Interviewer: The target is translation elongation factor EFTs/EF1B dimerisation domain-containing protein: MHKVIHTYTHPGGQVGVMVEASCETDFAGRTDVFGTFVHDVALQVAAMAPESVEKLMAQDYVKDGSRTIAGLLAAVKEELKEDCAITRFVRWYTVEETKV

The starting nanobody, numbered sequentially along its chain, is: EVQLVESGGGLVEAGGSLRLSCVASGLTRIILISAWFRQVPGQEREFVSHIYWDDGSTYYADSVKGRFTISRDNAKNAMYLQMNELKPDDTAVYYCAAVFWDYYSGSSGYGSAFWGQGTQVTVSS

The predicted pose of the binder on its target:
């Protein structure tokens, strides 16, 4: 089992994301196919602020609304011929001290 | 263009040994990680072993651990799989594969994957 944490900070520094992803082999985890997917997921999380991995998987992909994130993952699994997953993520955004 | 060429497959009796070779040509880049996979028709491709090219660290599938040894030769851009104590269950097409660091993808730790065409290993009982 191979795991990676990928980070993304949106230009301007107002939104930051960490995404944890997995695949079966280190070999697959070093491919551009896998790396591009994890980065695209980080961008998706930054843009669409999903509440959970389940919600993320159901979202329309921001770069091509005809596909869901689950559909992108399925294509990656087919290309790598391995099981892959997004295991967890966190999204931070800058806040002013605010009144409840 | 990068090409990976396997050799060393063949027919061997159970308990015997084979040494597979994989030579990369057309390279101008550094190999990050290389691996052997195997596939029996009608089954999913199975991971066999990998080696990282920077520090030489290795990993083996449980089914081959202690019997197979992966190695590399940086000067020849070659990797090898020494297969000892072969069993009929080791019968498969063996593929070498490598991930090459792409200068344009930079320091991401990812690269382009290339695969050989495979070499048949058949272990008779």
């Amino acid at each position: 089992m191979h795991k990676v944490i990928h980070t993304y900070t949106h230009p301007g520094g107002q939104v930051g994301v960490m995404v944890e992803a997995s695949c079966e082999t280190d070999f697959a985890g070093r491919t551009d196919v896998f790396g591009t997917f994890v980065h695209d997921v980080a961008l998706q999380v930054a843009a669409m602020a999903p509440e959970s991995v389940e919600k993320l998987m159901a979202q329309d992909y921001v770069k091509d609304g005809s596909r869901t994130i689950a559909g992108l993952l399925a294509a990656v699994k087919e290309e790598l011929k391995e099981d892959c997953a997004i295991t967890r993520f966190v999204r931070w955004y800058t806040v002013e001290e605010t009144k409840v | 263009e990068v090409q990976l060429v396997e050799s060393g497959g063949g027919l061997v009796e159970a308990g015997g040994s084979l040494r597979l070779s994989c030579v990369a040509s057309g390279l101008t880049r550094i190999i990050l990680i290389s691996a052997w996979f195997r596939q029996v028709p009608g089954q999913e491709r199975e991971f066999v072993s990998h080696i990282y090219w920077d520090d030489g660290s290795t990993y083996y599938a449980d089914s081959v651990k202690g019997r197979f040894t992966i190695s590399r030769d940086n000067a020849k851009n070659a990797m090898y799989l020494q297969m000892n104590e072969l069993k009929p269950d080791d019968t498969a097409v063996y593929y070498c594969a490598a991930v090459f660091w792409d200068y344009y993808s930079g320091s991401s730790g990812y690269g382009s994957a290339f695969w050989g065409q495979g070499t048949q290993v058949t272990v008779s009982s």

Designer: However plausible they look, all the structures and binding effects here are computed, not measured.

Interviewer: Imagine the starting nanobody with Y52W, V99T, S105A and G111T. How would its affinity compare?

Designer: Predicted affinity is far lower, with no reliable pose. Originally, the binder's Y52 in CDR2 hydrogen-bonds to target D26. In CDR3, V99 rests against target F27 and R30, S105 grazes target D32, and the G111 backbone hydrogen-bonds to R30 and D32. Tryptophan removes the hydroxyl and threonine may strain the glycine's backbone, but neither is tested alone.

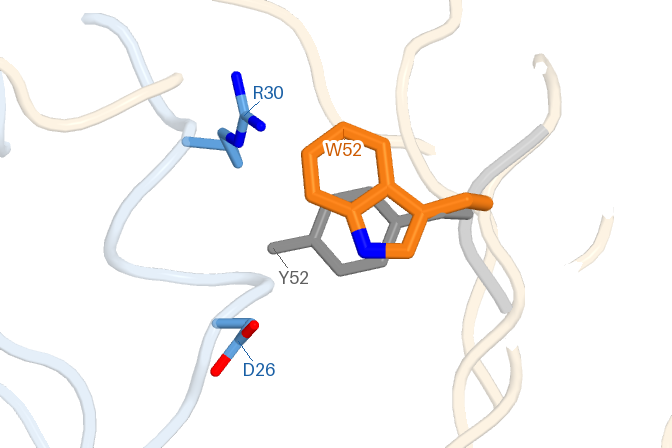
Y52W is overlaid near target D26 and R30, with the old side chain gray, the new one orange and target residues blue. In every panel, a dashed line is a polar contact in that particular model; the text counts only contacts that most of the models share.

Interviewer: Is a variant with Y52D and Y110R worse at binding?

Designer: Yes, far worse in the prediction, and its placement is uncertain. Aspartate puts a negative charge near target D26. Arginine replaces a CDR3 ring that lies across target G29, R30, T31 and G35. Both could bring like charges together.

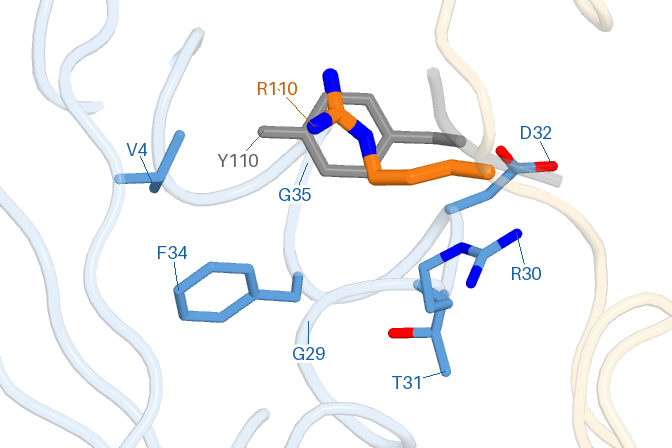
Y110R is shown with target G29, R30, T31 and G35.

Interviewer: Can V99E with S112E be regarded as beneficial?

Designer: No, the pair is predicted to be very detrimental. The pose changes, and neither glutamate keeps a steady contact. V99's packing on target F27 and R30 is gone, as is the hydrogen bonding from S112 in CDR3 to target D32. A charge probably fits poorly against F27's greasy ring.

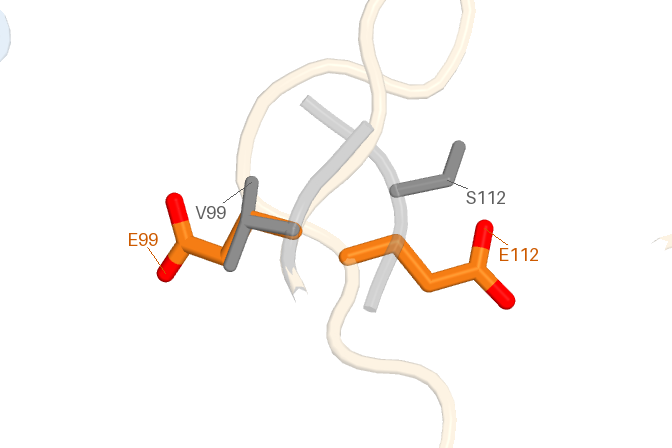
V99E and S112E are shown with no target residue close enough to draw.

Interviewer: Should I33A, Y52W, Y110R and G111A go into affinity maturation?

Designer: No, they seem to undermine modelled binding severely, leaving no trustworthy pose. I33 in CDR1 lies against target D26, F27 and R30, and alanine would fill less of that space. The other substitutions alter contacts around the same helix, so the cause is unresolved.

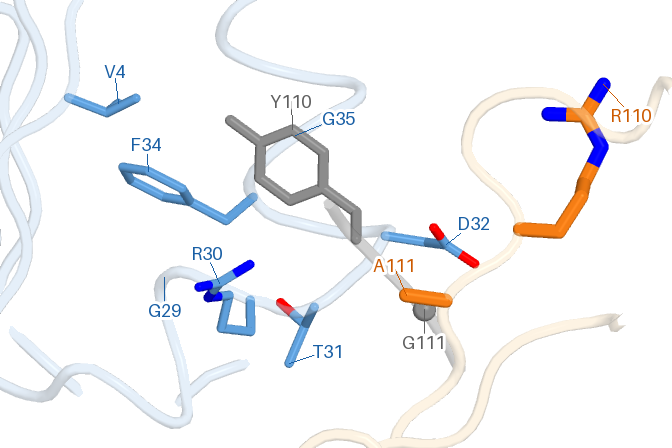
Y110R and G111A are overlaid near target G29, R30, T31 and D32.

Interviewer: Would L32I with F100L hurt the binder's grip?

Designer: No, predicted binding holds about steady, so the starting design remains the incumbent. Neither original residue has a lasting contact. I32 in CDR1 now meets target R30, while L100 in CDR3 stays clear. Binder V99 gains target T31, framework R45 stops packing on target K81, and binder D102 no longer sits near the like charge of target D32. These shifts may cancel.

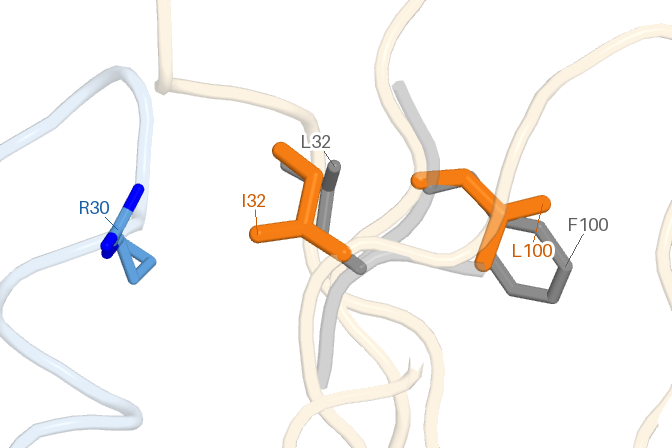
L32I and F100L are shown with target R30.

Interviewer: How would affinity compare with S34D, H50Y, A98V and S112R?

Designer: It is computed to be much lower, without a dependable pose. In the incumbent, S34 in CDR1 makes no steady contact, H50 in CDR2 leans on target D26, A98 in CDR3 skims target F27, and S112 bonds to target D32. Arginine could suit that aspartate, but the larger side chains together may crowd the site.

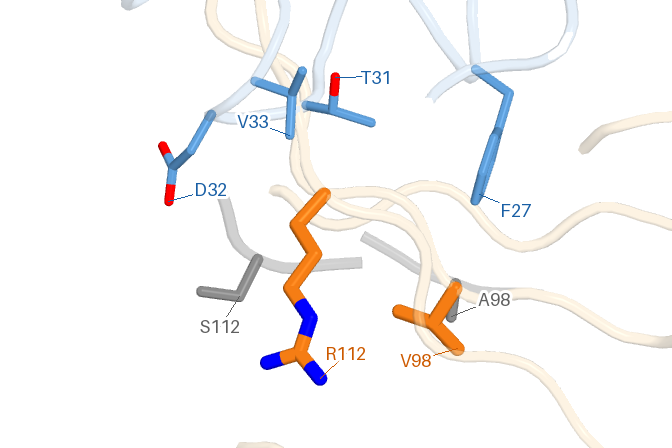
S112R and A98V are overlaid near target F27, T31 and D32.

Interviewer: Does A35F with G111Q bind worse?

Designer: Yes, the prediction is much worse, and no convincing complex forms. The binder's small A35 touches target F27, and G111 brings its backbone right up to target R30 and D32. I suspect these positions lack room for large side chains.

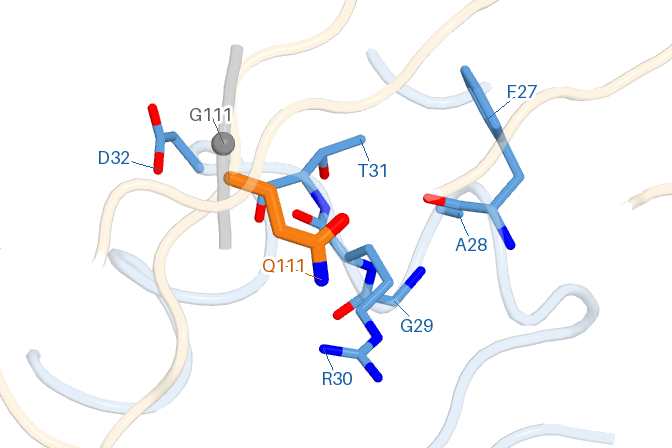
G111Q is overlaid near target F27, R30 and D32.

Interviewer: Are I33L and Y52N beneficial?

Designer: No, they are strongly detrimental to predicted binding, and the pose is unreliable. Leucine stays hydrophobic but branches differently where I33 meets target D26, F27 and R30. Asparagine may be too short to reach D26 as the tyrosine does.

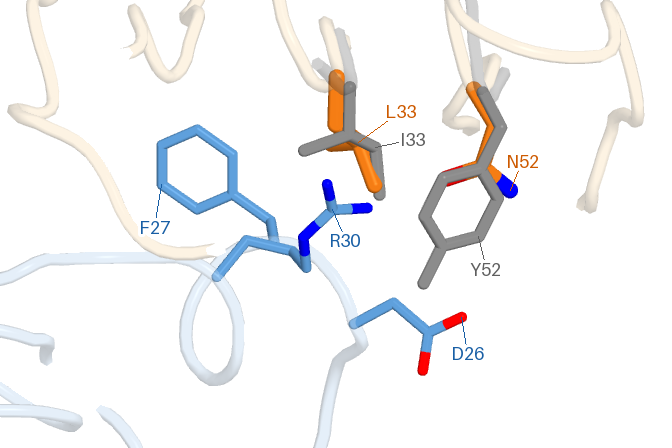
I33L and Y52N are shown with target D26, F27 and R30.

Interviewer: Should Y52L and Y110Q be taken forward?

Designer: No, they appear to cut predicted binding sharply, with no clear docking position. Leucine cannot supply Y52's hydrogen bond to target D26, and glutamine lacks the broad face that Y110 lays over target G29, R30, T31 and G35.

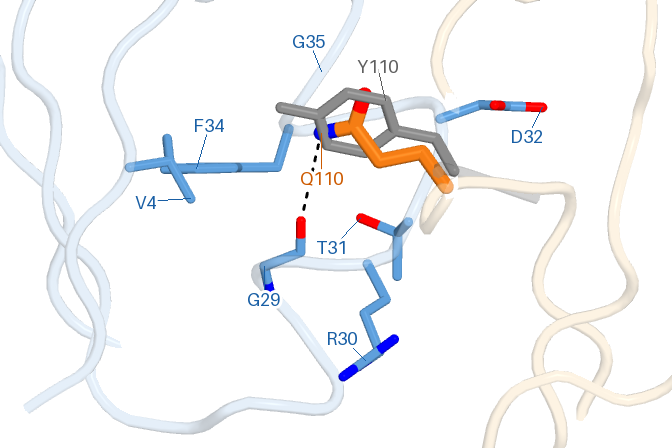
Y110Q is shown with target G29, R30, T31 and G35.

Interviewer: Would A35S with S112A loosen the grip?

Designer: Yes, modelled binding weakens greatly, and the pose becomes doubtful. Serine puts a polar hydroxyl against target F27, while alanine removes the hydroxyl that bonds to target D32. Even such small changes may matter when polarity mismatches its surroundings.

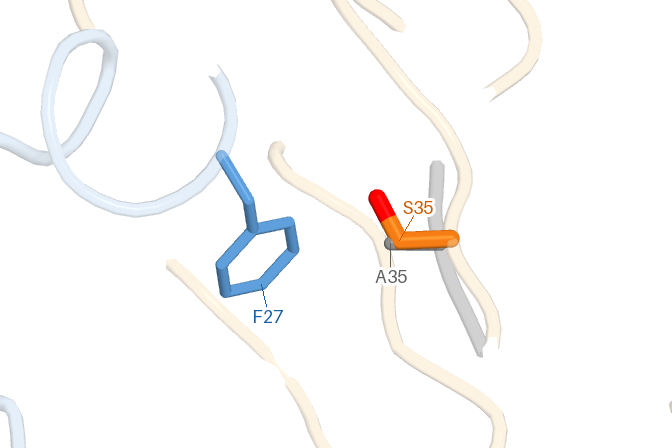
A35S is shown with target F27.

Interviewer: Imagine the incumbent with F100L and W101R. How does affinity compare?

Designer: Predicted affinity is higher, and this becomes the incumbent. Neither CDR3 position touches the target steadily, before or after, but binder Y52 gains a hydrogen bond to target R30. The effect may be indirect, through loop shape. F100L brought no gain alongside L32I, which hints at W101R without isolating it.

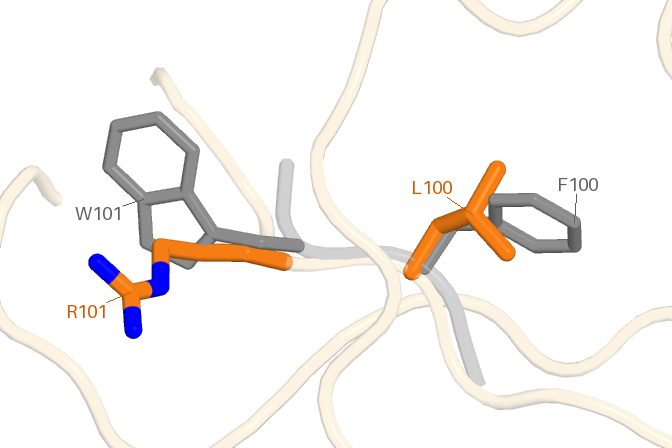
F100L and W101R are shown with no target residue close enough to draw.

Interviewer: Is a variant with Y52H, A98Y, G111A and S112E worse than that?

Designer: Yes, far worse by prediction, with no credible pose. Y52 now bonds to both target D26 and R30, which the shorter histidine may not manage. Extra bulk at A98, near target F27, or at G111 could obstruct the fit. S112 only brushes target D32 in this incumbent, so it has little contact to lose.

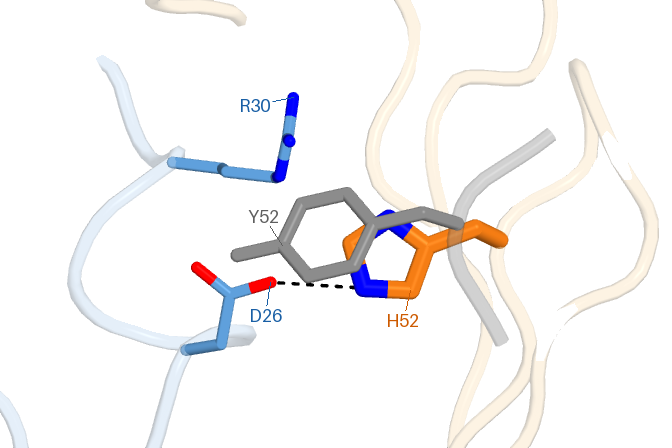
Y52H is shown with target D26 and R30.

Interviewer: Do Y52E, D102I, G109P and Y110Q benefit engagement?

Designer: No, the computed effect is highly detrimental, and the binder finds no firm placement. D102I removes a like charge near target D32, but Y52E adds one near target D26. Proline restricts the CDR3 backbone where G109 bonds to target R30, and Y110's ring is lost too.

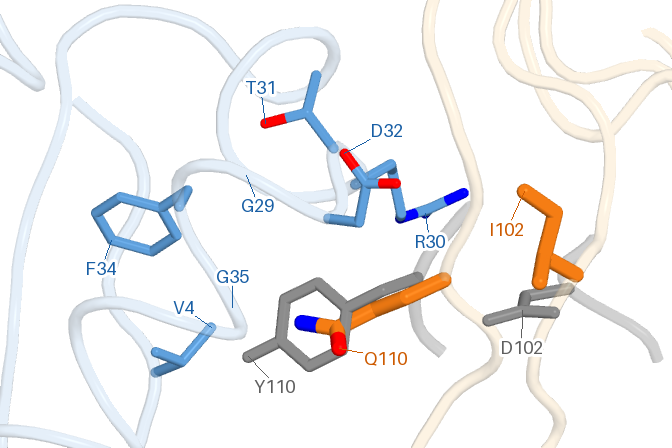
Y110Q and D102I are shown with target G29, R30, T31, D32 and G35.

Interviewer: Do A35P, Y110R, G111L and S112D belong in affinity maturation?

Designer: No, they seem to undermine predicted binding badly, leaving the pose unresolved. Proline could distort the strand that holds A35 against target F27. The others replace Y110's packing and add bulk and charge where the G111 backbone meets target R30 and D32.

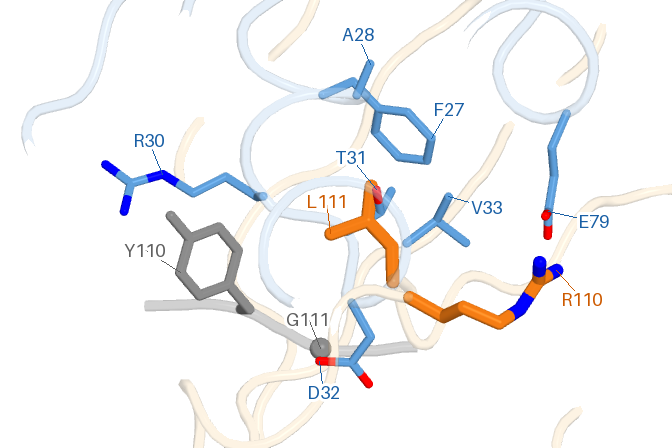
Y110R and G111L are overlaid near target F27, R30, T31 and D32.

Interviewer: Would A97P, G109D, Y110F and A113G hurt the grip?

Designer: Yes, it is expected to weaken drastically, with no dependable pose. Both CDR3 alanines touch target F27, so proline may distort that pocket while glycine leaves a gap. G109D alters a residue bonding to target R30. Y110F keeps its ring, and this variant cannot tell us whether the hydroxyl matters.

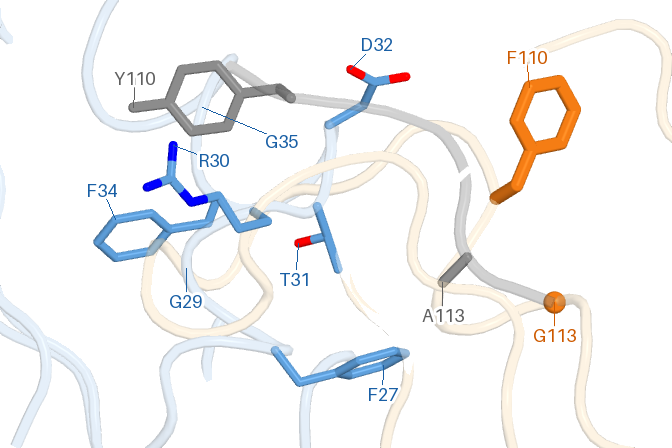
Y110F and A113G are overlaid near target F27, G29, R30 and T31.

Interviewer: What happens to affinity with I33F, A35Y, V99L and D102Y?

Designer: The predicted affinity is far lower, and the complex is poorly defined. I33, A35 and V99 all press on target F27, so enlarging them together probably overfills its pocket. Any relief from removing D102's charge near target D32 is hidden.

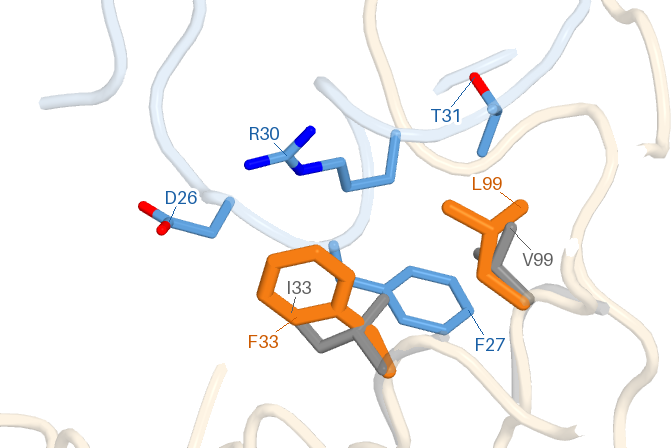
I33F and V99L are overlaid near target D26, F27, R30 and T31.

Interviewer: Is a variant with Y104D and G109N a worse binder?

Designer: No, it is predicted to be better, and it takes over as incumbent. CDR3 position 104 has no steady contact as either residue, and N109 keeps glycine's backbone hydrogen bond to target R30. Asparagine tolerates many of the turn shapes glycine adopts, but the contacts do not explain the gain.

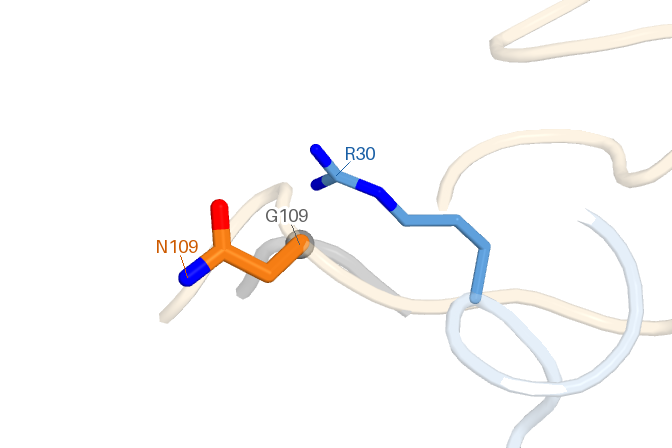
G109N is shown with target R30.

Interviewer: Can L32I, G106E, S108P and S112E be considered beneficial?

Designer: Yes, together they improve predicted binding and give a new incumbent. Binder L32 had come to rest on target R30, which I32 only grazes. CDR3 positions 106 and 108 make no steady contact before or after, and E112 brushes target D32 as serine did. N109 loses its backbone bond to R30, though its side chain bonds there. Proline might stiffen the loop, but the cause is unclear. S112E is evidently tolerated here, despite its earlier appearances in poor variants.

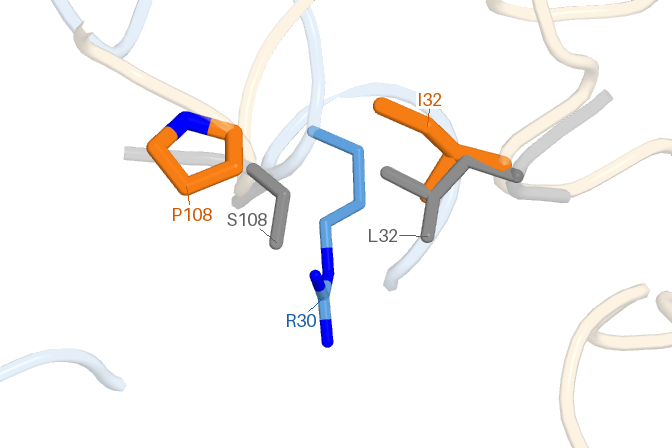
L32I and S108P are shown with target R30.

Interviewer: Should I32L and Y52N go into affinity maturation?

Designer: No, they seem to undermine predicted binding, so the incumbent stays. L32 packs on target R30 again, and N109 trades its side-chain bond to R30 for a backbone one. N52 loses the hydrogen bond to target D26 and scarcely reaches D26 or R30. That is the likelier cause, although two residues change.

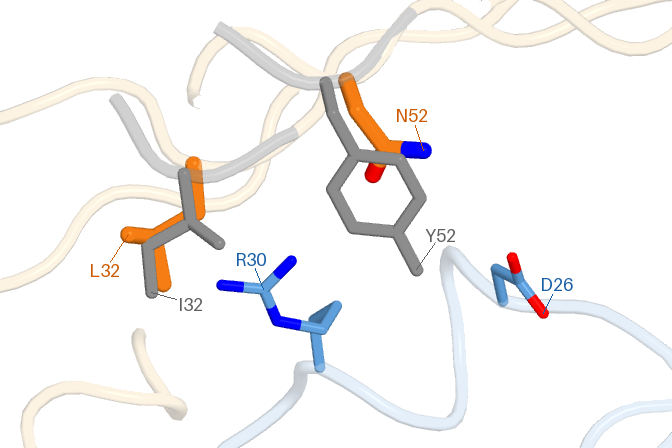
Y52N and I32L are shown with target D26 and R30.

Interviewer: Which design is best overall?

Designer: The one carrying L32I, F100L, W101R, Y104D, G106E, S108P, G109N and S112E. It is predicted to bind far better than the start, with a confidently modelled interface: EVQLVESGGGLVEAGGSLRLSCVASGLTRIIIISAWFRQVPGQEREFVSHIYWDDGSTYYADSVKGRFTISRDNAKNAMYLQMNELKPDDTAVYYCAAVLRDYDSESPNYGEAFWGQGTQVTVSS

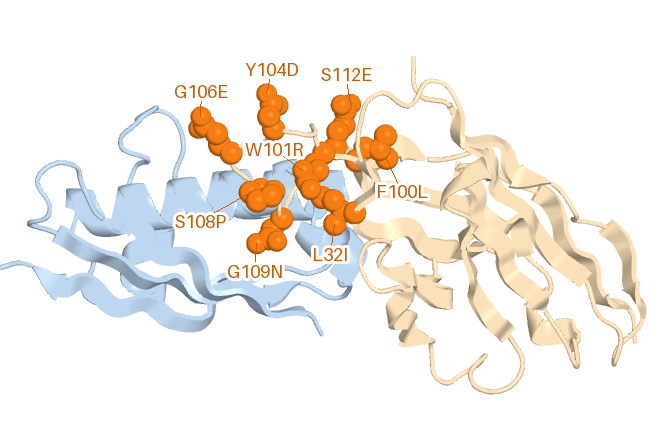
The final complex shows the target pale blue, the binder pale orange and the substituted side chains as orange spheres.

Interviewer: What does this target want from a binder?

Designer: The predictions favor a snug hydrophobic pocket for target F27, built from binder I33, A35, F37, A97, V99, A113 and W115. They favor tyrosine at 52, bonding to target D26 beside H50, and tyrosine at 110, covering target G29, R30, T31 and G35. Glycine suits 111, whose backbone bonds to target R30 and D32, and asparagine at 109 can also bond to R30. In the framework, F47 meets target T25, and R45 engages target L80 and K81.

They disfavor bulk or polarity in the F27 pocket and replacement of Y52, Y110 or G111, though always in variants with several substitutions. The predicted gains come from changes around that core, mostly at CDR3 positions with little direct contact.